# A nanobody against the strands and loops of a DUF3768 protein

The surface this nanobody covers is a patch of β-strands, bordered by loops and a bit of helix, on a DUF3768 domain-containing protein from Hyphomicrobiales. It mixes exposed hydrophobic side chains with acidic ones. All structures and binding effects here are computed, not measured.

Target sequence: MVEYPNKTAQARRRDLTPTERIKLLNDWLRMHGGGGRIAMTAGIAALEDELRNKVIAAVRGFDAFDDDNDPHGEHDCATIEVEDVSILFKIDYYDLTLSHHSPDHSDPDVTCRVLTLMLAEEY

Starting nanobody: EVQLQASGGGLVQAGGSLRLSCAASGSTFGKNPYAWYRQSPGKERELVAKSRSLRSLYADSVKGRFTISNDAAKNTVDLQMNSLKPEDTAVYYCNALYLVRTRGGLEKKDVWGQGTQVTVSS

Predicted complex (target, then binder):
């Protein structure tokens, strides 16, 4: 078992709701690349290097969640406009075999968390 | 809820030009590209142009003559139609696919504007 940095340990605290745990785990993956897997679609891979780097930075720095775009408070997806390109990032929760939905999205011991960056039109 | 309003149609002689505009109102979670479709009497609606992040897509029959573009200042998606032919005569519709957050996740919403008539005379 690999010990994750402070955010994963923080998400296991017993005084957090499941939603708060999911949010912390999702933020850790998006902002720092830890606690899950990151994938890019063909559309993102095809961007010129400078633009693709701006997209990655915008996703990492995104903090404009609100009740309309994040009604469940999980920080699991949003759209971002970067130089007239519309980007979607989305975190999906699988079991450890990647065969089914995770049985508990708030528990990293049973969840494979996958962040996908894509053009909005690819979704 | 997004609403789309198409305008700019009319009567024009062959070889002429028209510029159609599709105004969007309302705000939503995320945006998908806009598209223009057209429908001639007795035919099914067909894609004319689709605005996408990397490159626009055009029907073969309009390539080189039509250009789809965004006008951020007006919040419109425009279709510039040059070198018009009688076979371009149709009702033109604008369309958007928007992403919407629901309790069940993330859904695409298909929104259509009212049509605008383009008539190209010989």
């Amino acid at each position: 078992m690999v010990e994750y940095p402070n955010k994963t340990a923080q998400a296991r605290r017993r005084d957090l709701t499941p939603t708060e745990r999911i949010k912390l785990l999702n933020d850790w993956l998006r902002m720092h690349g830890g606690g899950g897997r990151i994938a890019m679609t063909a559309g993102i891979a095809a961007l010129e290097d400078e633009l693709r780097n701006k997209v990655i930075a915008a996703v990492r720095g995104f903090d404009a969640f609100d009740d309309d775009n994040d009604p469940h408070g999980e920080h699991d997806c949003a759209t971002i406009e970067v130089e007239d390109v519309s980007i979607l990032f989305k975190i999906d929760y699988y079991d450890l075999t990647l065969s089914h939905h995770s049985p508990d999205h708030s528990d990293p011991d049973v969840t494979c968390r996958v962040l996908t960056l894509m053009l909005a039109e690819e979704y | 809820e997004v609403q789309l309003q198409a305008s700019g149609g009319g009567l024009v002689q062959a070889g002429g030009s028209l510029r159609l505009s599709c105004a969007a109102s309302g705000s939503t979670f995320g945006k998908n590209p806009y598209a223009w479709y057209r429908q001639s009497p007795g035919k099914e609606r067909e894609l004319v142009a689709k605005s996408r992040s990397l490159r626009s897509l055009y029907a073969d029959s309009v390539k080189g003559r039509f250009t789809i573009s965004n006008d951020a200042a007006k919040n419109t998606v425009d279709l510039q139609m040059n070198s018009l032919k009688p076979e371009d005569t149709a009702v033109y519709y604008c369309n958007a696919l928007y992403l919407v957050r629901t309790r069940g996740g993330l859904e695409k919403k298909d929104v259509w504007g009212q049509g605008t008539q383009v008539t190209v005379s010989s």

Numbering is sequential along each chain, not by an antibody scheme. At the start, the binder's CDR1 lies near target T79, CDR2 near target V85 and E121, and CDR3 stretches from target P71 to Y123. Each variant is made from, and compared with, the best design so far, called the template. Changes are always in the binder.

## The edges of the contact patch

The first variant combines K31→M and R52→S. K31 makes a backbone hydrogen bond to target S86, while R52 only grazes target E121. Predicted binding is essentially unchanged, and the template stays. M31 has no lasting contact and S52 remains marginal, but binder S53 gains a hydrogen bond to the backbone of target S86, perhaps compensating.

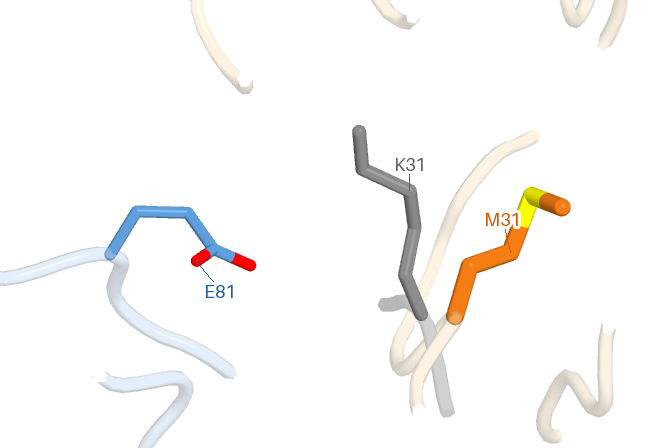
K31→M near target E81, with the old side chain gray, the new one orange and the target residue blue. These views use one predicted model apiece and draw its polar contacts as dashes; the text goes by what most predictions agree on, which may be fewer bonds.

K108→R alters a lysine that rests on target Y123 and hydrogen-bonds to its backbone. The change is predicted to be neutral and is not kept. Arginine bonds to the backbone of target A120 instead, apparently an even trade.

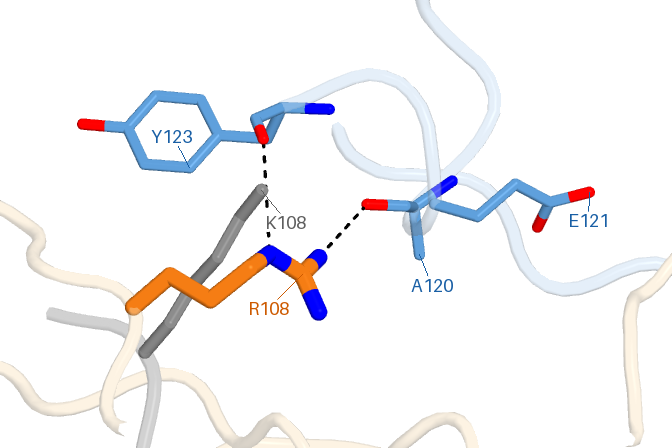
K108→R beside target A120, E121 and Y123.

Next come N32→A and T102→K, at residues that brush target A120 and H72, respectively. The pair is predicted to boost binding and enters the template. A32 has no stable contact, K102 still only brushes H72, and binder S53 gains the bond to the backbone of target S86. That bond also appears in the neutral first variant, so the contacts do not explain the gain.

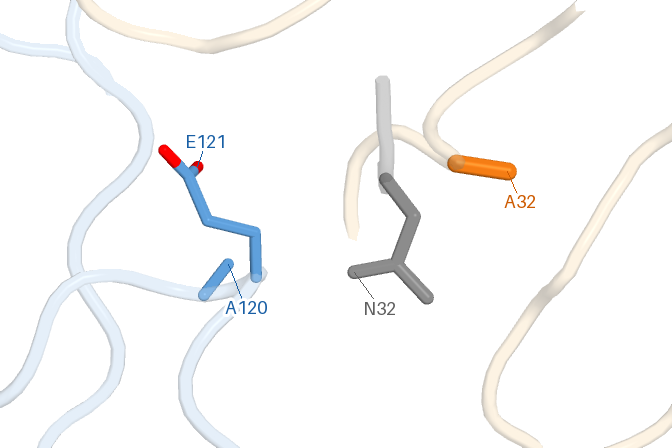
N32→A near target A120 and E121.

## The acidic residues around the strands

K31→R and R101→K exchange one basic residue for the other at both sites. In the template, K31 lies against target E81, while R101 rests on target P71 and C77 and forms a salt bridge with D76. Predicted binding is reduced. Yet K101 keeps those partners, R31 adds a salt bridge to E81, and binder L106 reaches target K90. Nothing in these contacts accounts for the loss.

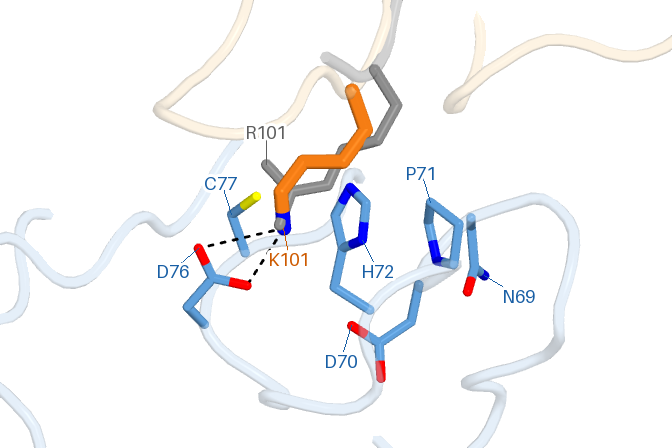
R101→K among target N69, P71, D76 and C77.

Another variant carries R52→T and R103→H. R52 is at the fringe of target E121, and R103 leans on target H72. It is inferior by the score. T52 stays peripheral and H103 hardly meets H72. Binder L54 loses target L47, although binder F29 and K31 gain backbone hydrogen bonds to target T79 and E81. Lost packing or lost positive charge near an acidic surface may be responsible.

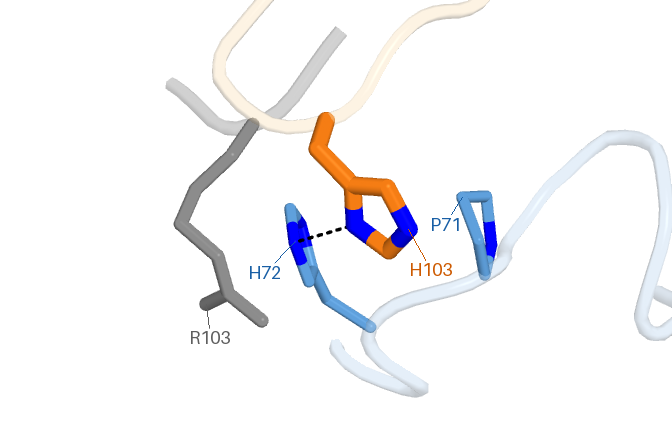
R103→H beside target P71 and H72.

P33→I replaces a CDR1 proline that has no consistent contact with the target. This is predicted to strengthen binding, and I33 joins the template. The isoleucine settles against target E121, and binder K31 gains a salt bridge to target E81. The larger side chain probably fills unused space, while removing the proline ring may let the loop adjust.

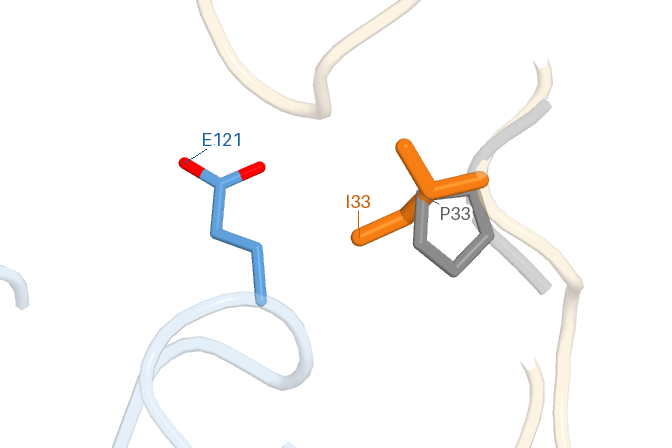
P33→I next to target E121.

L99→F is now paired with R101→K. L99 contacts target Y123; R101 touches target P71 and C77, pairs with D76 and hydrogen-bonds to the backbone of N69. Predicted binding is greatly reduced. F99 still meets Y123, and binder R103 gains a salt bridge to target E74, but K101 lacks the N69 bond. Lysine may be a poor substitute for arginine's broad hydrogen-bonding group, though the bulkier F99 could also contribute.

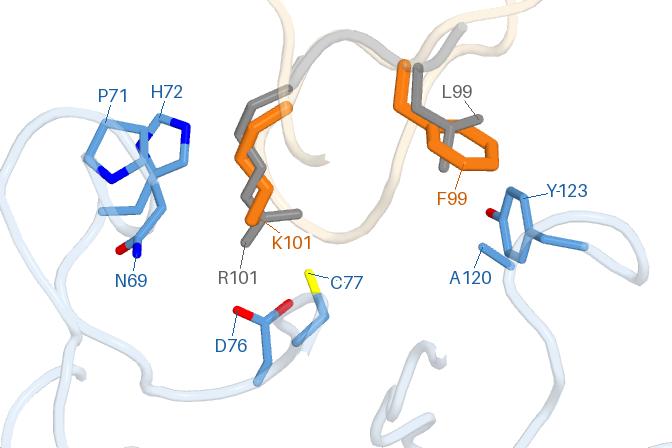
R101→K and L99→F with target N69, P71, D76, C77 and Y123.

## The strand face

G30→S and S53→G affect CDR1 and CDR2. G30 skims target T79. S53 sits on target V85, hydrogen-bonds to the backbone of S86 and bonds through its own backbone to E121. The variant is predicted to be strongly deleterious, and it cannot be placed reliably on the target. Removing the hydroxyl at 53 or restricting the backbone at 30 could each be the cause.

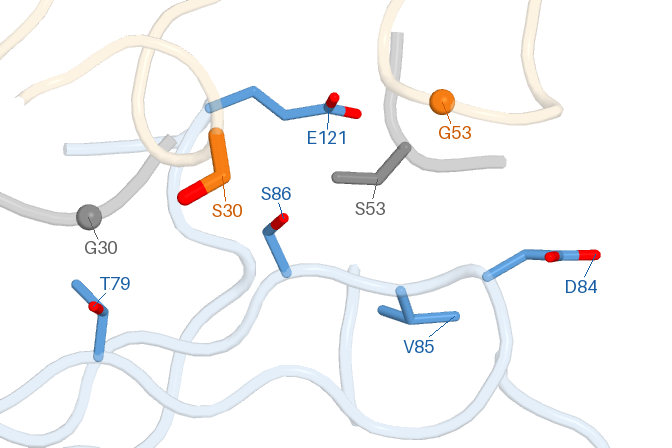
S53→G and G30→S, laid onto the template's pose, near target T79, V85, S86 and E121.

F29→L and L54→V alter hydrophobic contacts. F29 spreads over target N69, C77, A78 and T79, and L54 covers target L47 and V85. Together they are predicted to diminish binding. L29 retains only N69, V54 shifts to target L119, and binder K31 loses its salt bridge. The smaller side chains seem to cover the strands less well.

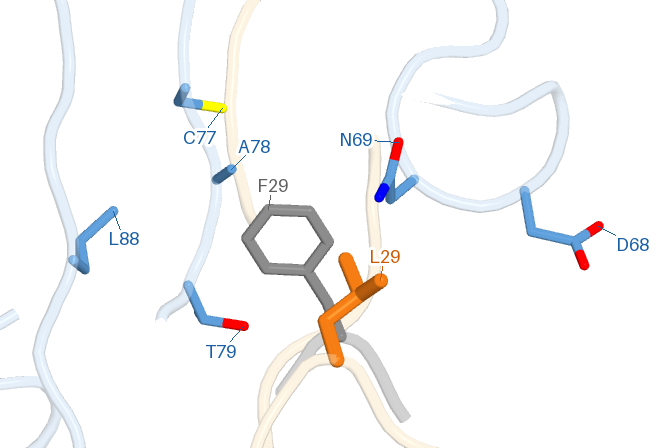
F29→L over target N69, C77, A78 and T79.

In CDR3, L99→I comes with L106→M. Both leucines touch target Y123, and L106 also lies on target C77 and L88. This variant is far inferior by the score and yields no dependable pose. Isoleucine's branching near the backbone or methionine's flexibility might disturb the fit around Y123.

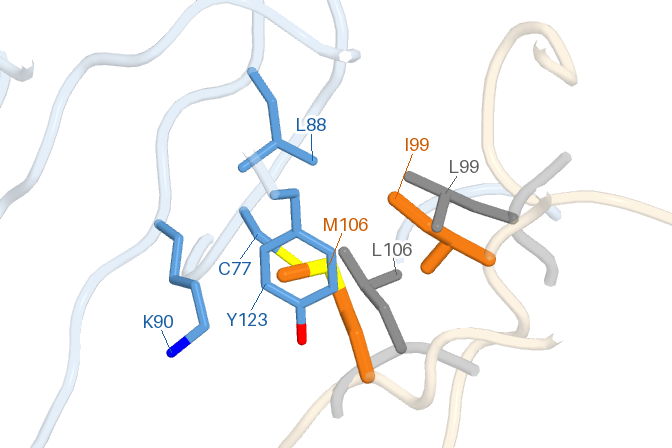
L106→M and L99→I near target C77, L88, K90 and Y123.

K31→A tests the lysine that now lies against target E81 and forms a salt bridge with it. The change is predicted to weaken binding. Alanine makes only glancing contact with target T79, E81 and S86, and binder L54 loses target L47. The missing charge pair is the likely reason. It is absent from the starting design, which may be why methionine is tolerated there.

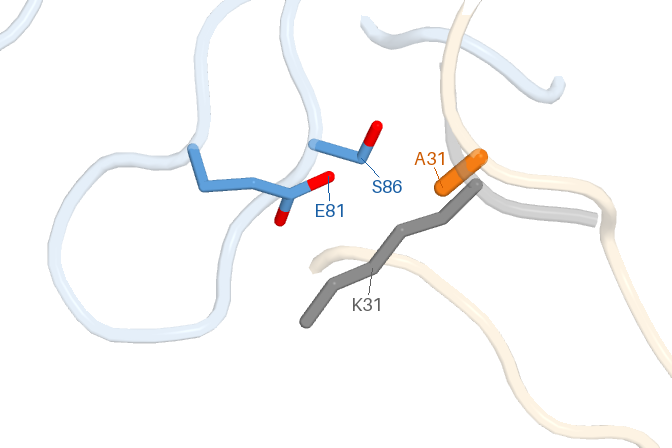
K31→A beside target E81 and S86.

G30→N is combined with L106→M. G30 scarcely reaches target T79, whereas L106 sits among target C77, L88 and Y123. Predicted binding is reduced. N30 grazes target E81, and M106 keeps the leucine's partners while adding target A78 and a backbone hydrogen bond to Y123. Binder R101 and G104 also gain contacts, but binder F29 loses target N69, C77 and A78. Unseating that ring may outweigh the additions.

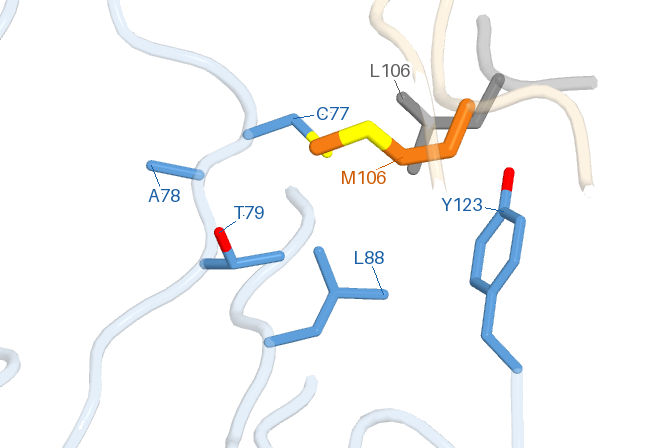
L106→M among target C77, A78, T79, L88 and Y123.

## The target's loops and C-terminal end

R103→P and K108→D replace basic residues in CDR3. R103 lightly touches target H72, and K108 hydrogen-bonds to the backbone of target Y123. The pair is predicted to weaken binding sharply, and no trustworthy pose emerges. Proline may distort the loop, while aspartate cannot donate lysine's hydrogen bond and may be repelled by the acidic surface.

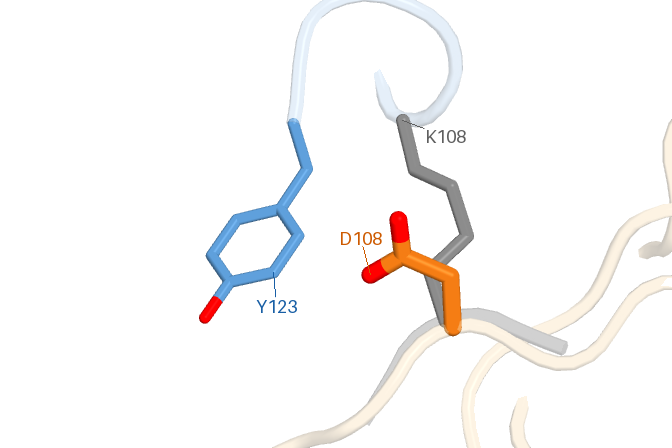
K108→D, laid onto the template's pose, beside target Y123.

R101→I is made alone, at the arginine that engages target N69, P71, D76 and C77. It is predicted to be highly deleterious, leaving the binder's placement uncertain. Isoleucine can form neither the salt bridge nor a side-chain hydrogen bond, which suggests that this site needs reach and polarity as well as packing.

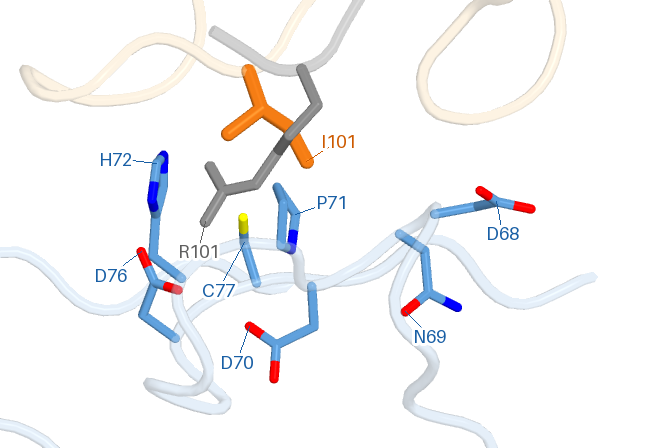
R101→I amid target N69, D70, P71, D76 and C77.

G104→Y and G105→Y put aromatic rings on adjacent glycines, neither of which has a persistent target contact. Predicted binding is improved, and both tyrosines are carried forward. Y104 lies against target H105 and makes a backbone hydrogen bond to target K90, while binder Y105 only skims target K90 and Y123. Binder R103 gains a salt bridge to target E74, and R101 loses target C77. Wider coverage and a less flexible loop are plausible reasons, but the two changes cannot be separated.

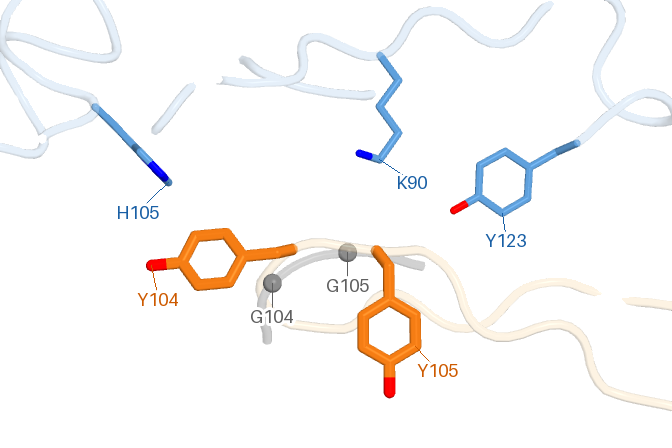
G104→Y and G105→Y with target K90, H105 and Y123.

R52→K keeps the charge of a residue that hardly reaches target E121. The change is predicted to be neutral, so R52 stays. Lysine fits more closely against E121, but that contact apparently adds little.

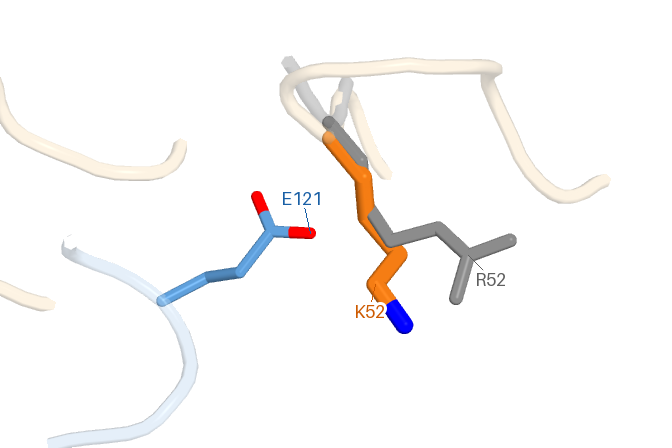
R52→K next to target E121.

R101→N accompanies Y105→L. R101 rests on target P71 and pairs with D76, while Y105 is loosely beside target K90 and Y123. The variant is predicted to diminish binding greatly and has no reliable pose. Short, neutral asparagine cannot keep the salt bridge, an explanation consistent with R101→I, although L105 may share the blame.

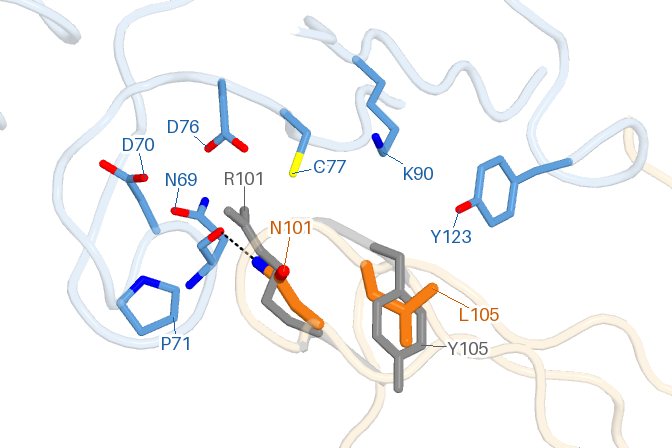
R101→N and Y105→L near target P71, D76, K90 and Y123.

## The interface as a whole

The best design carries N32→A, P33→I, T102→K, G104→Y and G105→Y. It is far superior to the start by the score, and its interface is predicted with moderate confidence.

Final nanobody: EVQLQASGGGLVQAGGSLRLSCAASGSTFGKAIYAWYRQSPGKERELVAKSRSLRSLYADSVKGRFTISNDAAKNTVDLQMNSLKPEDTAVYYCNALYLVRKRYYLEKKDVWGQGTQVTVSS

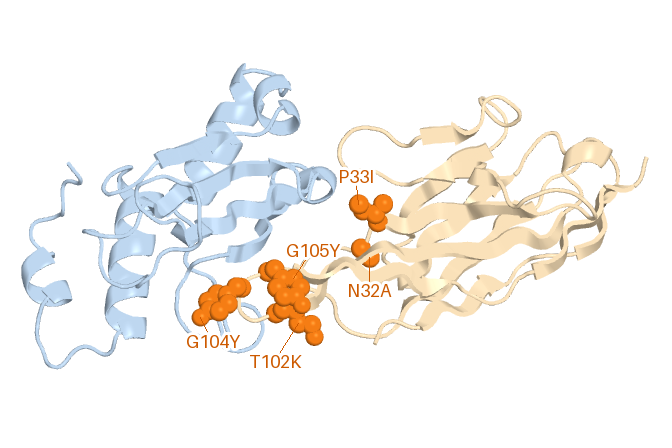
The final complex, with the target pale blue, the binder pale orange and side chains that differ from the start as orange spheres.

The predictions favor a binder that covers the strands and their neighbors with hydrophobic side chains. An aromatic F29 lies over target C77, A78 and T79, L54 meets target L47 and V85, and leucines at 99 and 106 gather around target Y123. Binder I33 extends this packing to target E121, where the small, polar S53 also hydrogen-bonds. The tyrosines at 104 and 105 are favored as a pair, as are A32 and K102, whose benefit remains unexplained.

Around that core, the predictions favor basic side chains with specific partners: binder R101 with target D76 most clearly, then K31 with target E81, R103 with target E74, and lysine or arginine at 108 with the target's C-terminal backbone. Position 52 appears more tolerant. The changes to avoid are replacing R101 and removing K31's salt bridge. On the less direct evidence of paired changes, the predictions also disfavor shrinking F29, S53 or L54, enlarging G30, reshaping L99 or L106, and putting proline at 103 or an acid at 108.